Client: My target is a carboxypeptidase regulatory-like domain-containing protein from Methylococcaceae. The site spans several strands and their neighbouring loops, and the binder is an antibody Fv.

Target: MKTQFQIILLIVTFLSGNAAFAESTALQPQAQGDITFVSGGVGLDEVDAIHSLKPNYNLHLLFAISSGKYLSDIEVAIFDKKGNGYLQAVSLGPFMLVNLKPGSYYVKAQLDGKAIKKKVTVTGHKATSVSFIWPHE

Starting design: VH: QVQLVQSGAELKKPGSSVKVSCKASGYDFDQAFHNWVKQAPGQGLEWIGRIYARIGLTHYNQDFKDKATLTVDKSTNTAYMELSSLRSEDTAVYYCARSILFTPSDWGQGTLVTVSS VL: DIQMTQSPSTLSASVGDRVTITCKASENIDDDLSWYQQKPGKAPKLLIYGADYLETGVPSRFSGSGSGTDFTLTISSLQPDDFATYYCGQQYGRPYTFGQGTKVEVK

Predicted starting complex, target first:
Amino acid sequence: MKTQFQIILLIVTFLSGNAAFAESTALQPQAQGDITFVSGGVGLDEVDAIHSLKPNYNLHLLFAISSGKYLSDIEVAIFDKKGNGYLQAVSLGPFMLVNLKPGSYYVKAQLDGKAIKKKVTVTGHKATSVSFIWPHE
Amino acid sequence: QVQLVQSGAELKKPGSSVKVSCKASGYDFDQAFHNWVKQAPGQGLEWIGRIYARIGLTHYNQDFKDKATLTVDKSTNTAYMELSSLRSEDTAVYYCARSILFTPSDWGQGTLVTVSS
Amino acid sequence: DIQMTQSPSTLSASVGDRVTITCKASENIDDDLSWYQQKPGKAPKLLIYGADYLETGVPSRFSGSGSGTDFTLTISSLQPDDFATYYCGQQYGRPYTFGQGTKVEVK
């Protein structure tokens, strides 16, 4: 029997006085206005967790170099052709999952000031997957 | 209404340090990027660096890496810049500015730091 | 570092004039170019971002154009409030850099 990976999103309620030290914000869902997003995937456990979260997000971003090495700390901006901004964040791993209203967007990803900008169409049914691949670090 | 209010003018001796504050209101401080910019008297604008408040991630202009230290206090919605080992060429107005789409967009009123013996 | 060079350094103009300021980047910056207005004793004010997007609350007489390395700020009909120093800035690469400024003064 294949174990169904449960969404363990719900238990992370940070009440004051918890003994656990939560230093990483990877895999924590975030919001900017109406836009929700999550990033991570440093290490195998985070990769598995990111894959389980994909159905909740209609835009899936991947950051790597051409050798296949995955990257983190990528600056991401999402905006439309009129210049309206929707997201500005740093991806904490090679994966960023974003939930946007259906429409056309520009997604700009920067690795140490090396930018790749792509036009992206988000639909209401199928997730859109986009890779940002730099020639080298 | 977005507002960035900086600390008052400072008169400092060479070799001392100064910490400039930038108190933010009207936006989600935790999700914001704050730039620091130098303007020496009669001169243009020089980017010092930027801090992402959510995780304290900093990026510095290499010219300022040993001069400036950027921090935040999320509990008070305040960004800080500390300048060390002050010299006369550090005399300038210093601005904080929060980014929209990584563009420095909303600016504080500026803080004059004067270094004189 | 990406150098930003503005032309002219100083411009004398009259109310009603069409004013054009140029900014040249030392390498391609796509459209990651902003324009600022600064008056004496005041902070810079963002006018244009992304080369040609007008910031909210900025009068429509201001416009921006260009991509790559060559950019222009235009004031279609200069008003008394527009005498100031103008800076371009780039956010394509770190460190972020600014042009040296263009002072627009009364003729």
């Amino acid at each position: 029997m294949k174990t169904q990976f449960q969404i363990i999103l719900l238990i992370v309620t940070f009440l004051s006085g918890n003994a656990a030290f939560a230093e990483s914000t990877a895999l924590q869902p975030q919001a900017q206005g109406d836009i929700t997003f999550v990033s991570g995937g440093v290490g195998l456990d985070e990769v598995d967790a990111i894959h389980s979260l994909k159905p909740n997000y209609n835009l899936h971003l991947l950051f790597a170099i051409s050798s296949g090495k995955y990257l983190s700390d990528i600056e991401v901006a999402i905006f439309d052709k009129k210049g309206n901004g929707y997201l500005q964040a740093v991806s904490l791993g090679p994966f960023m999952l974003v939930n946007l209203k259906p429409g056309s967007y520009y997604v700009k990803a920067q690795l140490d000031g090396k930018a790749i900008k792509k036009k992206v169409t988000v639909t209401g049914h199928k997730a859109t997957s986009v890779s940002f691949i730099w020639p080298h670090e | 209404q977005v507002q960035l209010v900086q600390s008052g003018a400072e008169l400092k001796k060479p070799g001392s340090s100064v910490k400039v504050s930038c108190k933010a209101s009207g936006y989600d401080f935790d999700q914001a990027f704050h730039n620091w910019v130098k303007q020496a008297p009669g001169q243009g604008l020089e980017w010092i660096g930027r801090i992402y408040a959510r995780i304290g991630l900093t990026h510095y202009n290499q010219d300022f890496k040993d001069k400036a230290t950027l921090t935040v206090d999320k509990s008070t919605n305040t960004a800080y810049m500390e300048l060390s080992s002050l010299r006369s060429e550090d005399t300038a107005v210093y601005y904080c500015a929060r980014s929209i789409l990584f563009t420095p967009s909303d600016w504080g009123q500026g803080t004059l730091v004067t270094v004189s013996s | 570092d990406i150098q930003m060079t503005q032309s002219p350094s100083t411009l004398s103009a009259s109310v009603g004039d069409r004013v054009t300021i140029t900014c040249k980047a030392s390498e391609n910056i796509d459209d990651d170019l902003s324009w600022y207005q600064q008056k004496p004793g005041k902070a810079p004010k963002l006018l244009i971002y992304g080369a040609d997007y007008l910031e909210t609350g900025v009068p429509s007489r201001f416009s921006g154009s260009g991509s790559g390395t060559d950019f222009t700020l235009t004031i279609s009909s200069l008003q008394p409030d527009d005498f100031a120093t103008y800076y371009c800035g780039q956010q394509y690469g770190r460190p972020y850099t600014f042009g040296q400024g263009t002072k627009v003064e009364v003729k």

Consultant: All structures and binding changes here are computed rather than measured. H: and L: mark the binder's heavy and light chains, each numbered sequentially, and unprefixed residues are the target's. The parent is the best design so far.

Client: H:Arg54, in CDR-H2, hydrogen-bonds to Gln30 and rests against it. Does H:R54L weaken binding, as my colleague thinks?

Consultant: No, it is predicted to bind better and becomes the parent. Leucine touches Thr25 and Gln30, while H:Ile55 gains Leu92. Nonpolar packing may be worth more here than an exposed hydrogen bond.

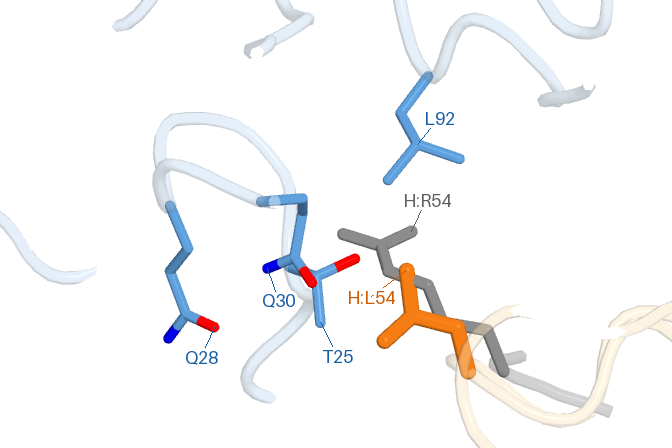
H:R54L near Thr25, Gln30 and Leu92, with the old side chain gray, the new one orange and target residues blue. Dashes in these pictures mark polar contacts in a single prediction; some don't hold up in repeat predictions, and the text doesn't count them.

Client: In CDR-L3, L:Gln91 grazes Gln110, while L:Tyr92 touches Gly113 and hydrogen-bonds through its backbone to Gln110. Would L:Q91Y with L:Y92K outcompete the parent?

Consultant: No, it is expected to lose by a wide margin. Both Gln110 contacts persist, but the Gly113 packing goes. That small change hardly explains the drop.

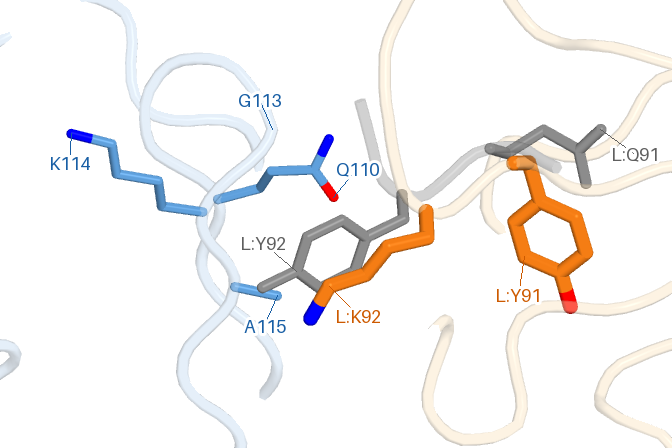
L:Q91Y and L:Y92K near Gln110 and Gly113.

Client: H:Leu57 lies against Val90, and L:Asp31 forms salt bridges with Lys108 and Lys117. Is H:L57V with L:D31E worth pursuing?

Consultant: No, modelled binding is worse. The shorter valine loses Val90, and glutamate keeps only the Lys117 bridge. Either loss could be responsible.

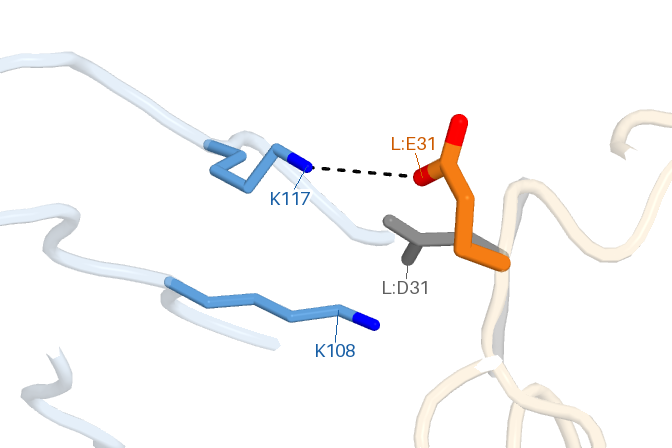
L:D31E with Lys108 and Lys117.

Client: H:Asp28, in CDR-H1, only brushes Ala31. Is H:D28V worse than the parent?

Consultant: Yes, it is predicted to be worse. Valine makes no lasting contact. H:Gln31 trades hydrogen bonds to Gln30 and Gln32 for one to Ala31's backbone, and H:Leu54 leaves Gln30, though L:Arg94 gains packing against Asp112. The aspartate may help position its loop.

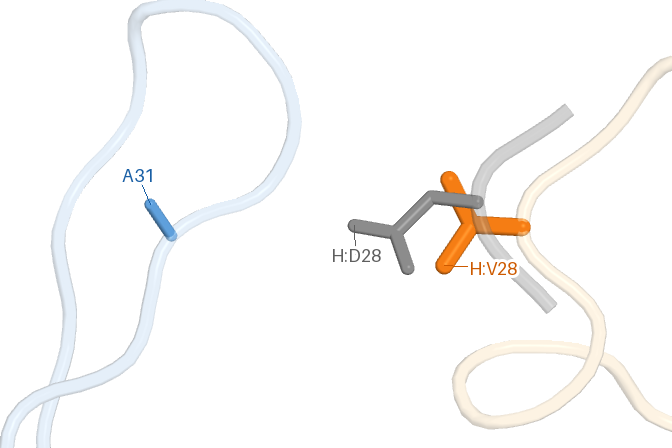
H:D28V beside Ala31.

Client: H:Asp30 has no stable contact, and H:Ile100, in CDR-H3, just reaches Gln88. My colleague expects H:D30T with H:I100W to bind more poorly. Do you agree?

Consultant: No, computed binding improves, and both mutations carry forward. H:Thr30 stays unengaged, but H:Trp100 covers Gly85, Leu87 and Gln88. H:Gln31 and H:Tyr52 gain hydrogen bonds to the target's backbone, H:Phe33 shifts from Gln88 and Ala89 to Glu75, and H:Leu54 leaves Gln30. The broad indole plausibly helps, though this pair does not isolate it.

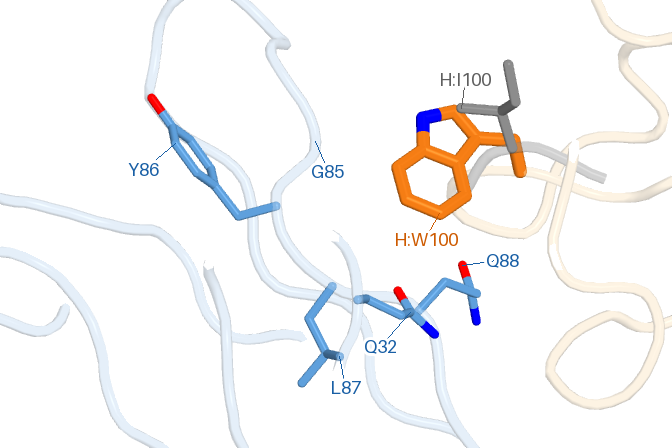
H:I100W near Gly85, Leu87 and Gln88.

Client: H:Ser105 has no steady partner on the target. Would H:S105A outcompete the new parent?

Consultant: No, it is predicted to lose. Alanine finds no partner either, and H:Gln31 stops packing against Gln32. The effect may be indirect, through the shape of CDR-H3.

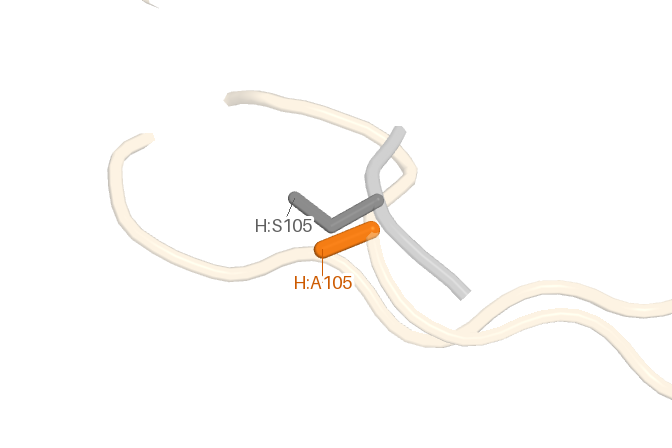
H:S105A, with no target residue close enough to draw.

Client: H:Phe102 sits against Glu75, Ala77, Lys108 and Gln110, and its backbone hydrogen-bonds to Gln88. Is H:F102P worth taking further?

Consultant: No, predicted binding is far worse. Proline merely skims Glu75 and Gln88, and H:Leu101 moves from Phe79 to Ala77. Extra packing by H:Tyr52 and H:Leu57 does not compensate. Proline lacks both the aromatic ring and a backbone NH, which probably costs the packing and the hydrogen bond.

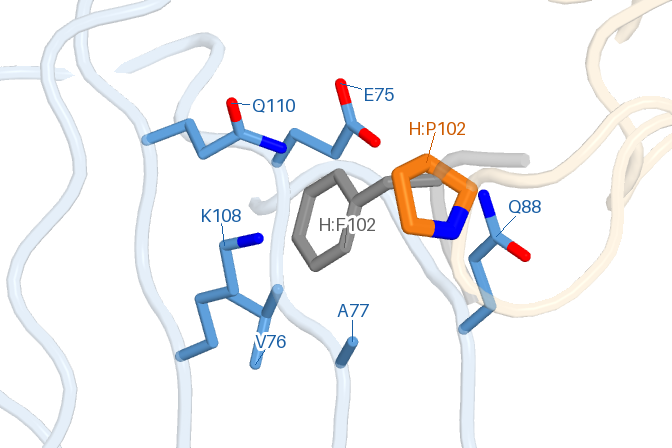
H:F102P among Glu75, Ala77, Gln88, Lys108 and Gln110.

Client: H:Gly56 makes no lasting contact, and L:Tyr92 now only brushes Gln110 and Gly113. Is H:G56L with L:Y92K worse than the parent?

Consultant: No, it is modelled as better and becomes the parent. Both positions keep the same contact pattern, and H:Gln31 loses its hold on Ala31 and Gln32, so the contacts do not explain the gain. L:Y92K has now appeared in a winning and a losing pair, leaving its own effect unclear.

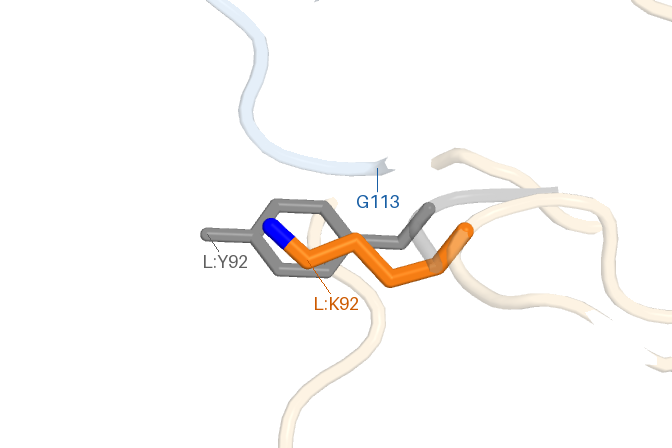
L:Y92K beside Gly113.

Client: H:Leu54 touches Thr25 and Leu92. The framework residue L:Tyr49 rests on Gly83 and hydrogen-bonds to its backbone. Does H:L54W with L:Y49K bind more poorly, as my colleague suspects?

Consultant: Yes, far more poorly in the predictions. Tryptophan keeps both contacts and adds Gln30, but lysine loses the hydrogen bond and scarcely reaches Gly83. Losing the tyrosine seems the likelier cause, though tryptophan's bulk may contribute.

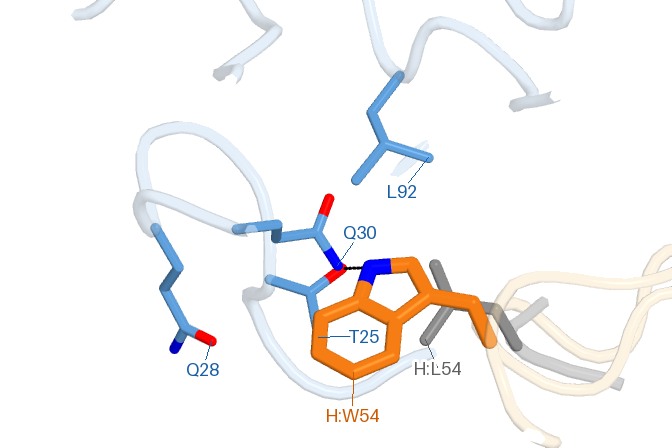
H:L54W near Thr25, Gln30 and Leu92.

Client: H:Arg50 forms a salt bridge with Glu75, which H:Phe102 also touches along with Ala77, Lys108 and Gln110. Would H:R50Y with H:F102M beat the parent?

Consultant: No, it is expected to lose heavily. Methionine keeps phenylalanine's contacts and adds Val76. Tyrosine meets Glu75 with packing and a hydrogen bond, but no charge. Nearby packing grows, although H:Leu54 loses Leu92. The missing salt bridge is a likely cause, but flexible methionine may also be a poor substitute for a ring.

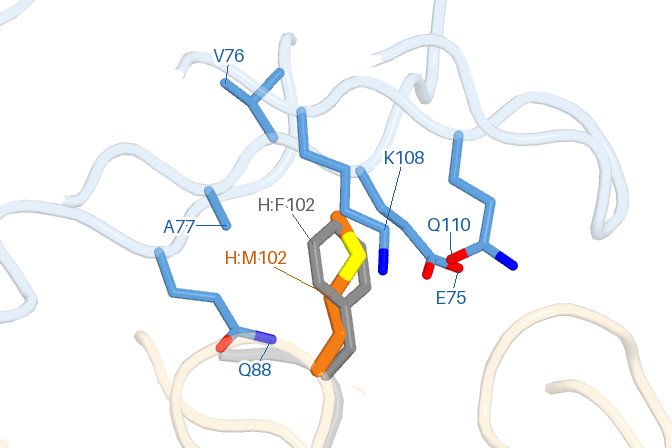
H:F102M among Glu75, Val76, Ala77, Lys108 and Gln110.

Client: L:Gln91 still grazes Gln110, and L:Tyr96 has no steady contact. Is L:Q91M with L:Y96F worth pursuing?

Consultant: Not for binding, which is predicted to be about the same, so the parent stays. Methionine also grazes Gln110, and phenylalanine remains unengaged. These peripheral positions seem to tolerate replacements of similar size.

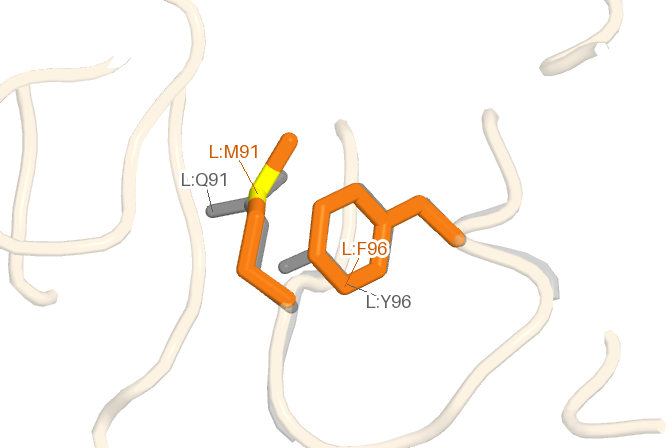
L:Q91M and L:Y96F, with no target residue near enough to show.

Client: H:Tyr52 leans on Val90 and hydrogen-bonds to its backbone, while H:Leu54 meets Thr25 and Leu92. Is H:Y52L with H:L54S worse than the parent?

Consultant: Yes, computed binding is much worse. H:Leu52 touches Val90 without the hydrogen bond, H:Ser54 holds neither former partner, and H:Phe33 loses Val90. Both mutations plausibly loosen this patch.

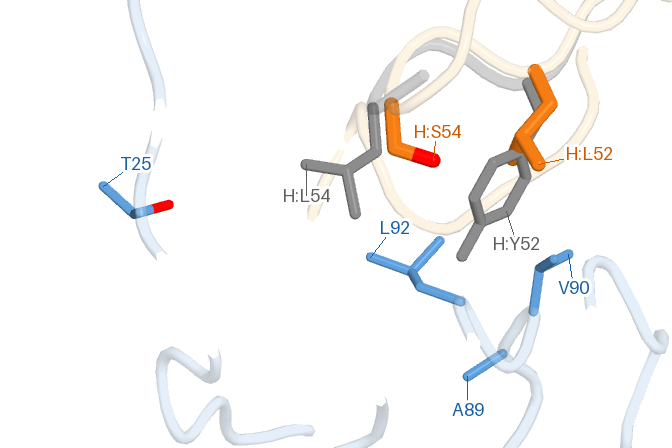
H:Y52L and H:L54S near Thr25, Val90 and Leu92.

Client: H:Trp100 spans Gly85, Leu87 and Gln88. My colleague thinks H:W100L would weaken binding. What is your opinion?

Consultant: The predictions agree, and the drop is large. Leucine only brushes Gln88, H:Gln31 loses Phe37, and H:Leu54 loses Leu92. This single mutation shows that the tryptophan matters, probably because it covers surface that neither leucine nor isoleucine can.

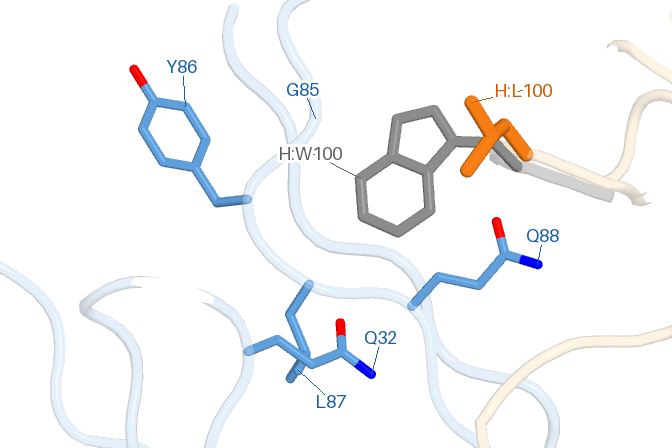
H:W100L near Gly85, Leu87 and Gln88.

Client: H:Leu54 and H:Ile55 both touch Leu92, and the former also meets Thr25. Would H:L54V with H:I55V outcompete the parent?

Consultant: No, it is predicted to lose. H:Val54 only skims Thr25 and Leu92, as H:Val55 does Asp73 and Leu92. H:Gln31 trades its Gln30 hydrogen bond for packing against Gln32. The valines appear too short to pack well.

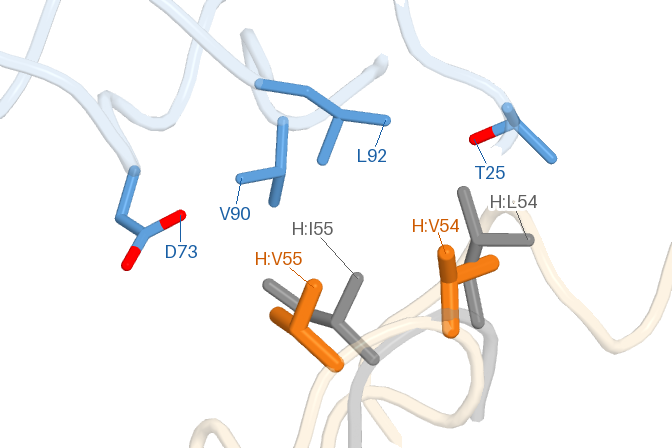
H:L54V and H:I55V near Thr25, Asp73 and Leu92.

Client: Which design comes out best overall?

Consultant: The one carrying H:D30T, H:R54L, H:G56L, H:I100W and L:Y92K. It is predicted to bind far better than the start, with a confidently modelled interface.

Final design: VH: QVQLVQSGAELKKPGSSVKVSCKASGYDFTQAFHNWVKQAPGQGLEWIGRIYALILLTHYNQDFKDKATLTVDKSTNTAYMELSSLRSEDTAVYYCARSWLFTPSDWGQGTLVTVSS VL: DIQMTQSPSTLSASVGDRVTITCKASENIDDDLSWYQQKPGKAPKLLIYGADYLETGVPSRFSGSGSGTDFTLTISSLQPDDFATYYCGQQKGRPYTFGQGTKVEVK

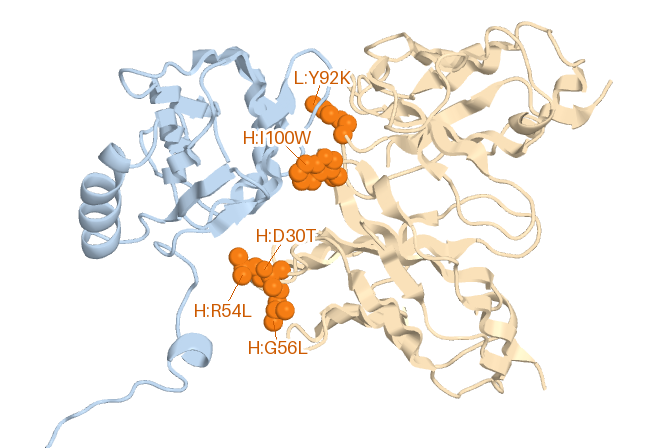
The whole final complex, with the target pale blue, the binder pale orange and side chains that differ from the start as orange spheres.

Client: So what does this target want from a binder?

Consultant: The predictions favor a large hydrophobic CDR-H3 laid across the strands. H:Trp100 covers Gly85, Leu87 and Gln88, H:Leu101 meets Phe79, and H:Phe102 sits over Ala77, with the latter two hydrogen-bonding through their backbones to Gln88. Near Thr25 and Leu92, medium-sized nonpolar side chains such as H:Leu54 and H:Ile55 fare best.

Around that core, they favor tyrosines at H:52 and L:49 that hydrogen-bond to the target's backbone, together with complementary charges: H:Arg50 for Glu75, L:Asp31 for Lys117, and the untested L:Asp32 for Lys108 and L:Arg94 for Asp112. The evidence at the tested polar positions comes from paired mutations, so it is less certain.

They argue against proline at H:102, smaller side chains at H:100 or along the CDR-H2 patch, and removing those polar partners. Even H:Asp28 and H:Ser105, with little or no target contact, look worth keeping.